The target was a helix-turn-helix protein from Leucobacter, possibly a single domain of it.

Target sequence: MLLVRQEIGDVLRDFRLQKGRTLRQVAGDASVALGYLSEVERGQKEASSEILAAVADALDTPLSVILGEVSERLAIVEGLSLPMPSRVPDTVPVELVSGYGSELVTR

Starting minibinder sequence: SNHDREEYRKELKRKLKWLKRIYRRAKKRLKKYIEEGMSEESIEKVKRQIKIAEEQMEEVREKLAQ

In silico complex, binder last:
């Protein structure tokens, strides 16, 4: 939940900066409050699908491209979180030493 | 047991294949981010992810070589 909201915000901010646009310009073009968009970019608010579409239009970028970038970023994070296989003792009858995801380096 | 050892090696090979895919994705993203002038924070994050992938691949390779 929080991870997705953070990635969405990061992606929106990156696309905005890539396009040389200010937060005010995009907020105005998308008809959203400046403070609201600021909180979305920082991952402090979850944007509705309608808001995402409006921001994407303001960025002259298809929403599918934005969501694709979010998906790509999440895939890397999830892939690095998969547990490293461990060798377990042959005689343990109970729950084996759990395989759990490696912690993300960005911690 | 030999079955457990064989299963462990299968899991390691599966993990290595997955890590190689993640590594390639992260390297492609890094190149794209640099070319497009993405933020330093985003570029640094991807570089860190590449480093983790390299470290995890090295660990798997070492375990497979035993």
């Amino acid at each position: 939940m929080l991870l997705v909201r953070q990635e969405i915000g990061d992606v929106l901010r990156d696309f905005r900066l890539q396009k040389g646009r200010t937060l005010r310009q995009v907020a105005g073009d998308a008809s959203v409050a400046l403070g609201y968009l600021s909180e979305v970019e920082r991952g402090q608010k979850e944007a509705s699908s309608e808001i995402l579409a409006a921001v994407a239009d303001a960025l002259d970028t298809p929403l599918s491209v934005i969501l694709g970038e979010v998906s790509e970023r999440l895939a890397i994070v999830e892939g690095l979180s998969l547990p490293m296989p461990s060798r377990v003792p042959d005689t343990v009858p109970v729950e084996l030493v759990s395989g759990y995801g490696s912690e993300l380096v960005t911690r | 047991s030999n079955h457990d050892r064989e299963e462990y090696r299968k899991e390691l090979k599966r993990k290595l294949k997955w890590l190689k895919r993640i590594y390639r994705r992260a390297k492609k993203r890094l190149k794209k981010y640099i070319e497009e002038g993405m933020s330093e924070e985003s570029i640094e994050k991807v570089k860190r992810q590449i480093k983790i992938a390299e470290e995890q691949m090295e660990e798997v390779r070492e375990k497979l070589a035993q």

Binding was never measured; all structures and outcomes described here were computed predictions.

Design 1 carried the mutation L12D in the first helix of the binder, where L12 had rested against P85 in a loop of the target. Incorporating L12D was predicted to reduce affinity. The variant could not be placed reliably on the target, so its contacts were unknown. A proline ring offers a nonpolar surface and nothing to balance a charge, which probably made it a poor neighbor for aspartate. The starting sequence remained the parent sequence.

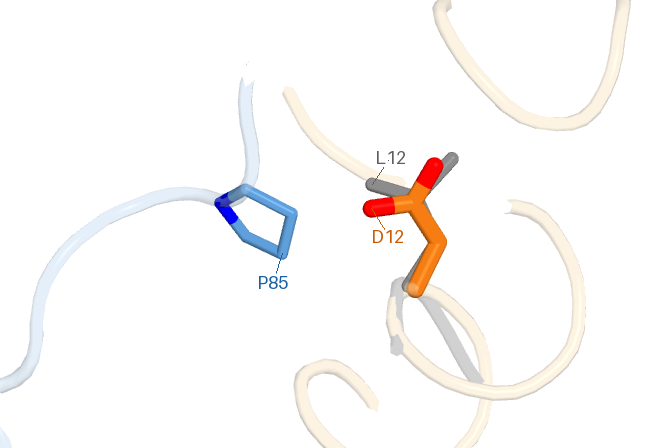
L12D beside target P85, with the variant overlaid on the parent pose; close-ups show the old side chain in gray, the new one in orange and target residues in blue. In every panel, a dashed line is a polar contact in that particular model; some don't hold up in repeat predictions, and the text doesn't count them.

Design 2 introduced I22T, also in the first helix, where I22 had lain against I76, G79 and L80 of a target helix. Taken alone, the I22T variant was predicted to bind far more tightly than the parent sequence. T22 touched the same residues, while binder R25 and A26 came to rest on target A75 and I76, and the backbone of binder E36 formed a hydrogen bond with target Q18. Binder Y33 and M38 lost their packing against target R73 and D14, respectively. Threonine keeps the branched shape of isoleucine with less bulk, which may have let the two helices settle closer together. I22T was carried forward.

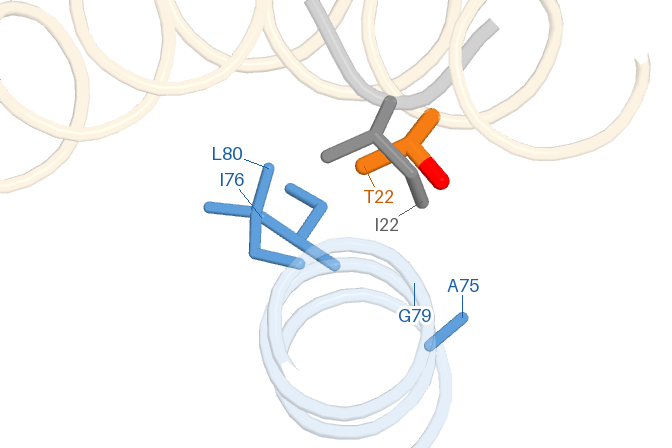
I22T with target A75, I76, G79 and L80.

Design 3 made the mutation Y33L toward the end of the first helix. Y33 had formed hydrogen bonds with target E69 and R73 and lain against E69. Relative to the parent sequence, Y33L made the modelled interaction stronger. L33 only grazed those residues, but binder S42 gained a hydrogen bond to R73 and binder M38 returned to target D14. Binder E36 also came near the like-charged E69. Removing the ring may have freed R73 for another partner and let the loop between the binder helices sit better. Y33L joined the parent sequence.

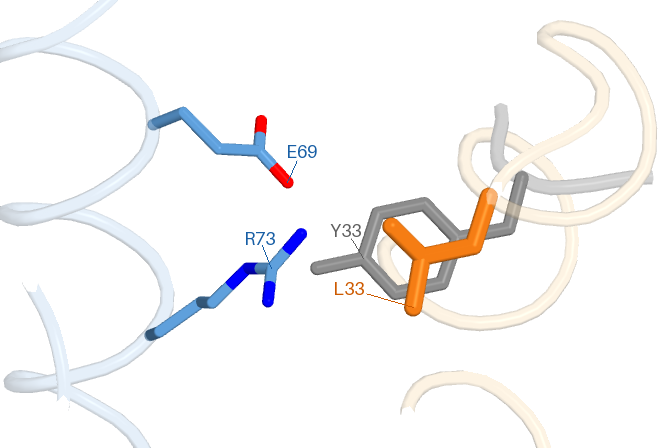
Y33L with target E69 and R73.

Design 4 carried E59F in the second helix of the binder, where E59 had leaned on M84 of the target loop. Introducing E59F gave a large decline in predicted binding, and no dependable arrangement of the complex emerged. Although aromatic rings often pair well with methionine, this position may have needed a polar tip on its side chain. The mutation was discarded.

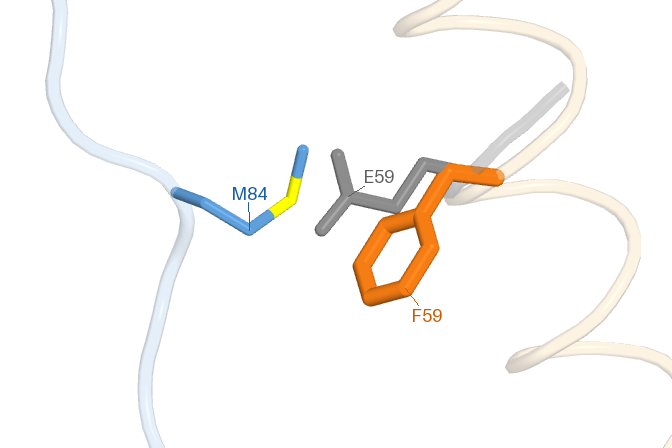
E59F near target M84, with the variant overlaid on the parent pose.

Design 5 combined E11I in the first helix with I52T in the second. E11 had contacted target P85, and I52 had contacted target L80. When both were introduced into the parent sequence, predicted binding was greatly weakened, and the position of the binder became uncertain. E11I removed a charge beside the target loop, whereas I52T put a smaller, more polar group against a leucine. Either could have been responsible, and neither was kept.

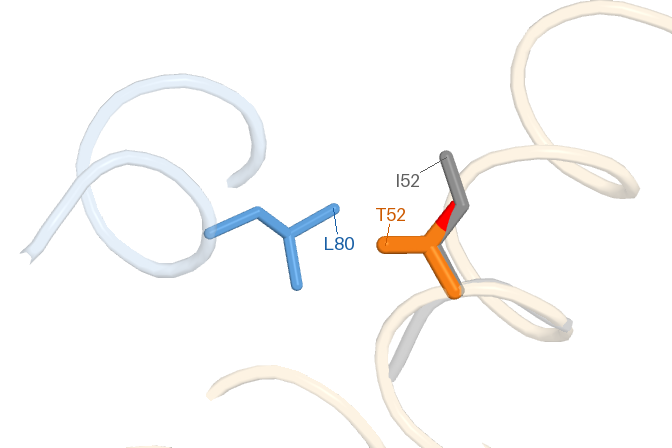
I52T near target L80, with the variant overlaid on the parent pose.

Design 6 introduced R5V near the N terminus of the binder, where R5 had sat close to another positive charge, target R87. The R5V change seemed to do essentially nothing to predicted binding. V5 made a nonpolar contact with R87 in place of the like-charge pairing. Repulsion between flexible side chains at the edge of the interface had probably cost little to begin with. The parent sequence kept R5.

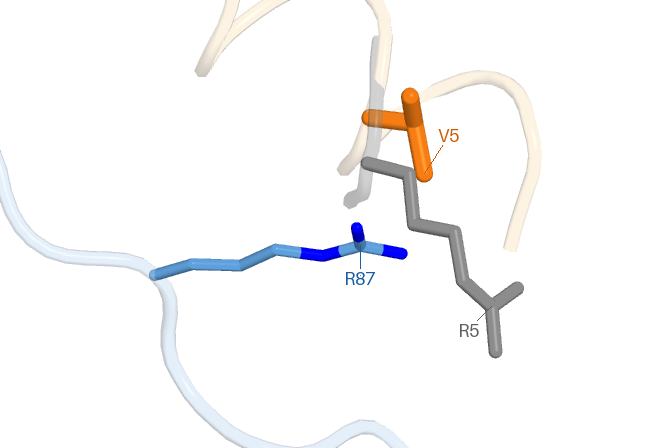
R5V with target R87.

Design 7 reversed a charge with E11K, at a position where the glutamate had lain against target P85. Incorporating E11K was predicted to reduce affinity sharply. K11 only brushed target E72 and P85. Binder R5 moved away from target R87, and binder E36 lost both its backbone hydrogen bond to Q18 and its proximity to E69, suggesting a shift along the whole helix. Glutamate may have helped to hold the loop in place or to offset the binder's nearby positive charges, a role that neither lysine nor the earlier isoleucine could fill. E11 was retained.

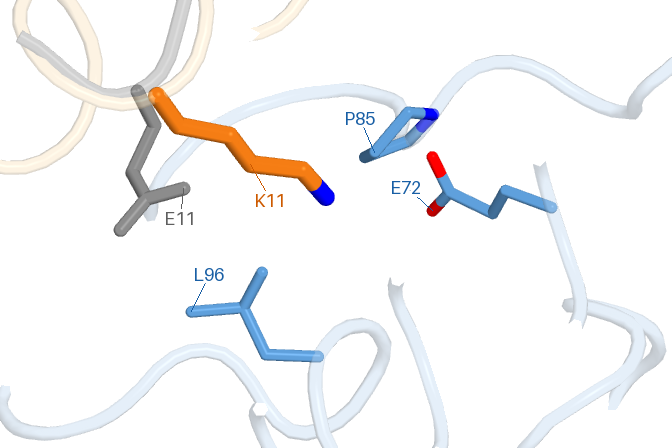
E11K with target E72, P85 and L96, with the parent binder overlaid on the variant pose.

Design 8 carried E59L, again replacing the glutamate that bordered target M84. Taken alone, the E59L variant was expected to bind much less tightly than the parent sequence, and it had no reliable placement on the target. Since leucine fared like phenylalanine, ring bulk alone was an unlikely cause. Loss of the charged group was common to both, although the contact with M84 did not explain why that should matter so much. E59 stayed.

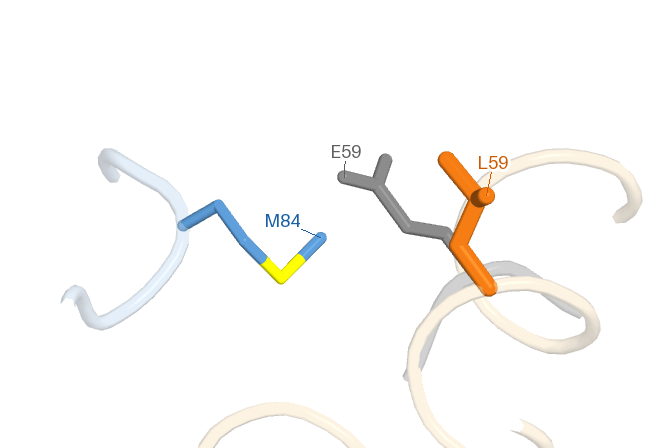
E59L near target M84, with the variant overlaid on the parent pose.

Design 9 paired L12F with E59F, replacing side chains that had touched target P85 and M84, respectively. Relative to the parent sequence, the pair made the modelled interaction far weaker, and the complex was again poorly defined. E59F had produced a similar result by itself, so little could be learned about phenylalanine at position 12. Both mutations were dropped.

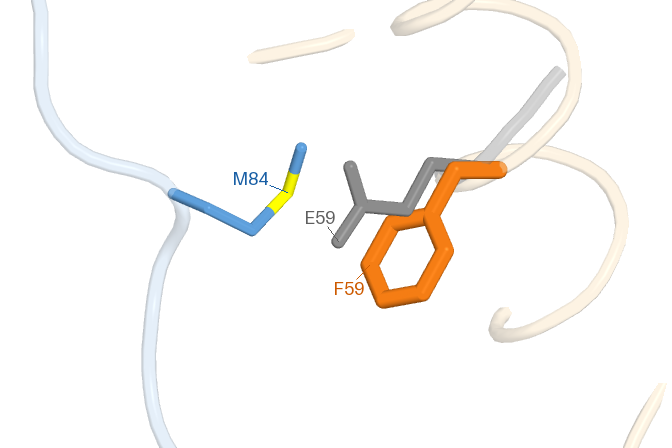
E59F from design 9 near target M84, with the variant overlaid on the parent pose.

Design 10 combined T22N and A26G, a turn apart on the first helix. T22 had fitted against target I76, G79 and L80, and A26 against I76. Introducing the two mutations gave a steep decline in computed binding. N22 still touched I76 and formed a hydrogen bond with its backbone, but no longer reached G79 or L80, and G26 scarcely met I76. Binder K15 gained a hydrogen bond to the backbone of target G79, while binder Q56 lost its own to L80. The new polar bonds apparently did not make up for the lost nonpolar fit, and glycine may also have destabilized the helix. The two effects could not be separated, and the parent sequence was unchanged.

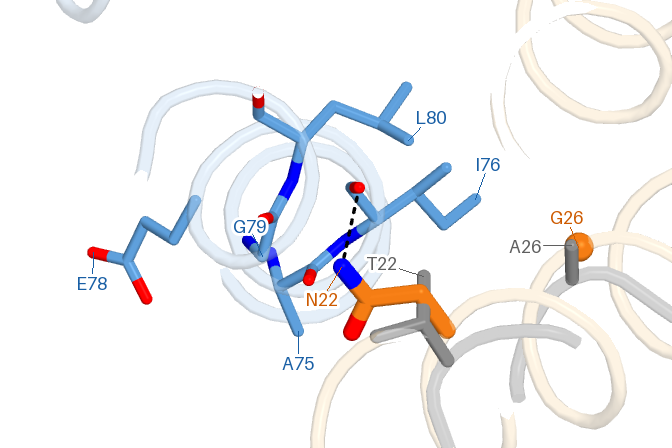
T22N and A26G with target A75, I76, E78, G79 and L80.

Design 11 carried Y8W and L33E, at opposite ends of the first helix. Y8 had stretched along target P85, S86 and R87, while L33 had made only glancing contact with E69 and R73. When these mutations were introduced, predicted binding was weakened. W8 covered the same loop segment and added a hydrogen bond to the P85 backbone, whereas E33 found no lasting partner. Binder K32 formed a salt bridge with target E69, but binder R29 shifted from E72 toward the like-charged R73, and binder E36 drew away from Q18 and E69. An extra acid near E69 may have unsettled this end of the interface, although tryptophan could not be excluded as a cause. Neither mutation was adopted.

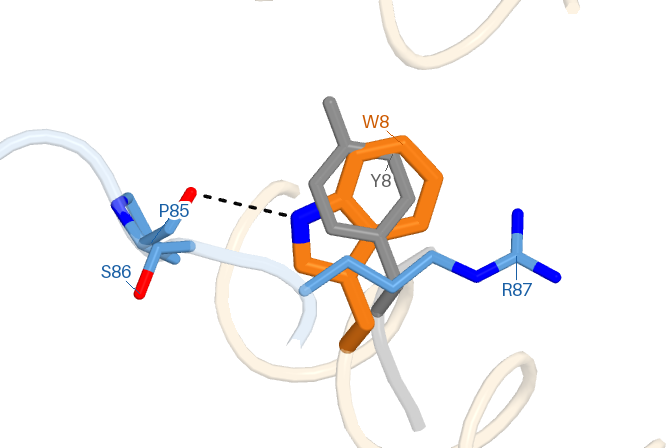
Y8W with target P85, S86 and R87.

Design 12 introduced M38L in the loop joining the binder helices, where M38 had nestled against target D14 and F15. The M38L change seemed to hurt predicted binding. L38 touched D14 and Q18 but not F15, and binder E36 lost its backbone hydrogen bond to Q18 and moved away from E69. The longer, unbranched methionine was probably better able to reach F15 without displacing the loop. M38 was retained.

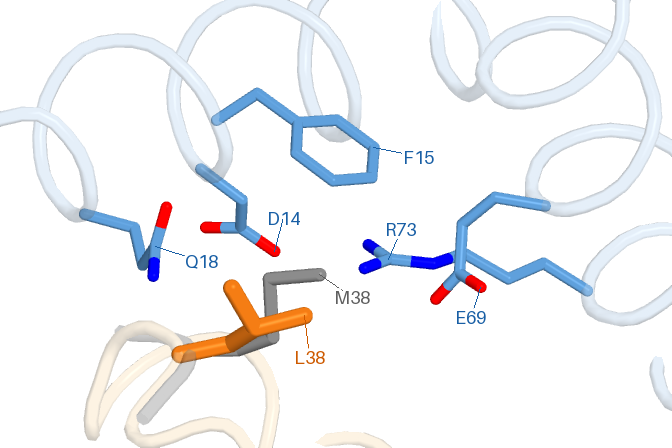
M38L with target D14, F15, Q18, E69 and R73.

Design 13 made the mutation D4Q near the start of the first helix, where D4 had no persistent contact with the target. Incorporating D4Q was not expected to alter affinity appreciably. Q4 lightly touched target V88, and neighboring binder R5 formed a salt bridge with target D90. As with R5V, contacts at this probably exposed end appeared to add little, and the mutation was not carried forward.

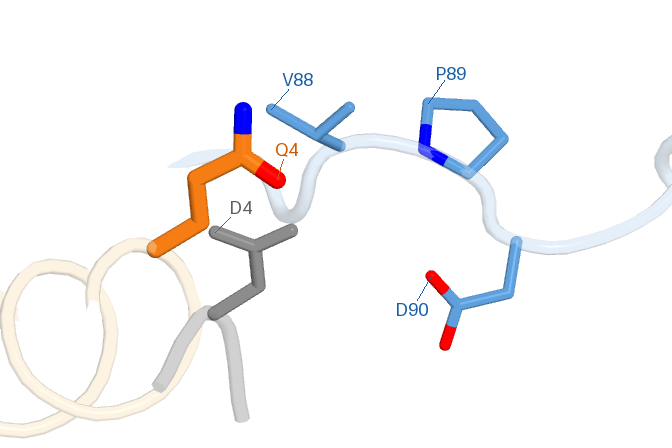
D4Q with target V88, P89 and D90.

Design 14 combined Y8V with A26W. Y8 had covered target P85, S86 and R87, and A26 had sat against target I76. The double variant was predicted to bind far less tightly than the parent sequence, and its placement could not be established. Valine was probably too short to span the loop segment, and tryptophan may have been too large for the space between the helices. With neither tested alone, the loss could not be assigned, and both were discarded.

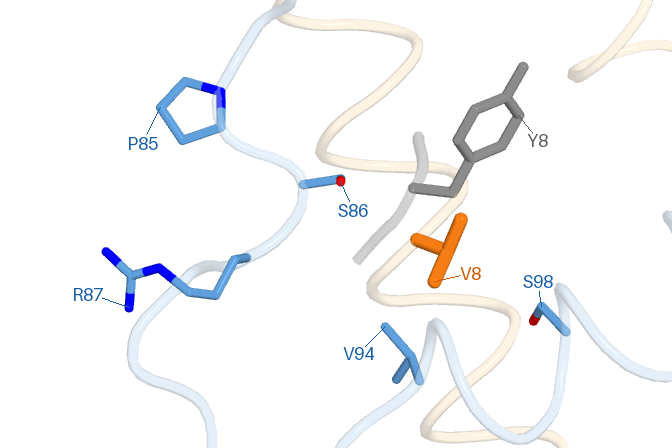
Y8V near target P85, S86, R87, V94 and S98, with the variant overlaid on the parent pose.

Design 15 carried K15Y in the first helix and Q56F in the second. K15 had formed a hydrogen bond with the backbone of target L82 and lain against M84 and P85, while Q56 had bonded to the backbone of target L80. Relative to the parent sequence, the pair made the modelled interaction stronger. Y15 preserved the hydrogen bond to L82 and lay along the whole stretch from L82 to P85. F56 gave up the bond to L80 and settled against M84. Aromatic rings plausibly suited this run of leucine, proline and methionine, though the share of each mutation was unresolved. Both entered the parent sequence.

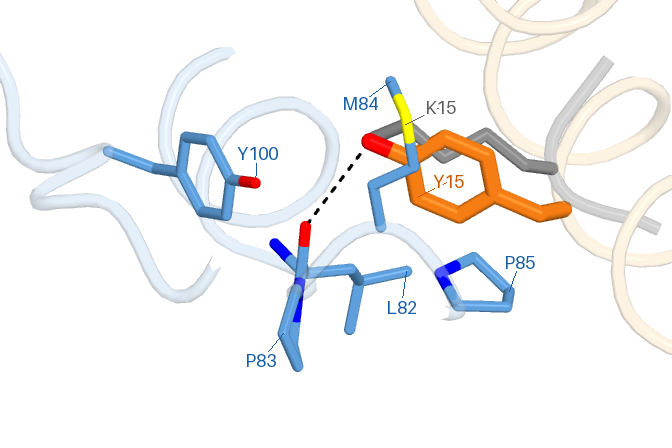
K15Y with target L82, P83, M84, P85 and Y100.

Design 16 combined L12I and R25L in the first helix. L12 had contacted target P85, and R25 had formed a salt bridge with target E72 while resting on A75. Introducing these mutations gave a decline in predicted binding. I12 stayed against P85, but L25 could not pair with E72 and only skimmed A75 and I76. Binder K32 gained a salt bridge with target E69, while binder R29 lost its packing against that residue. Loss of the arginine's reach and charge was a plausible cause, although isoleucine, being less favorable in a helix than leucine, may have contributed. Neither was kept.

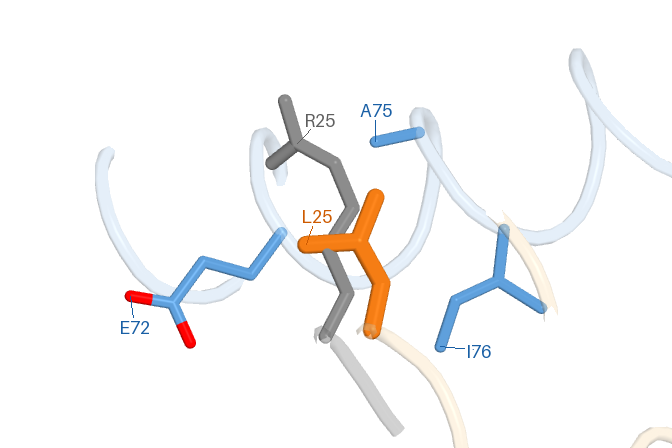
R25L with target E72, A75 and I76.

The best sequence overall was that of design 15, which carried K15Y, I22T, Y33L and Q56F. Its interface was modelled with confidence, and it was predicted to bind far better than the starting sequence.

Final minibinder sequence: SNHDREEYRKELKRYLKWLKRTYRRAKKRLKKLIEEGMSEESIEKVKRQIKIAEEFMEEVREKLAQ

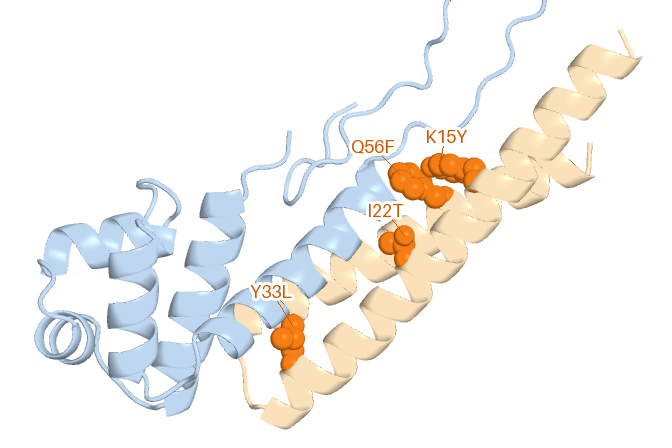
The whole final complex, with the target in pale blue, the binder in pale orange and side chains that differ from the start as orange spheres.

Taken together, the predictions favored a binder that fitted closely against the target helix at I76, G79 and L80 and covered the following loop from L82 to R87. Against the helix, they favored a small branched threonine at binder position 22 and alanine at 26, with Q49 and I52 also in contact. Along the loop, they favored aromatic side chains at 8, 15 and 56 and leucine at 12, with W18, V60 and K63 completing the contact. Support for the choices at 8, 15, 26 and 56 came only from paired mutations.

Around this core, the favored design met target E69 and E72 with arginines at binder positions 25 and 29, and had leucine rather than tyrosine at 33. Methionine at 38 reached target D14 and F15, while binder S39, E41, S42 and K45 supplied polar contacts to the same target helix. The predictions argued against aspartate at 12, leucine at 38, charge reversal at 11 and hydrophobic replacements for E59. They also disfavored, in combination with other mutations, glycine or tryptophan at 26 and loss of the arginine at 25, while the changes tried at positions 4 and 5 offered no expected gain.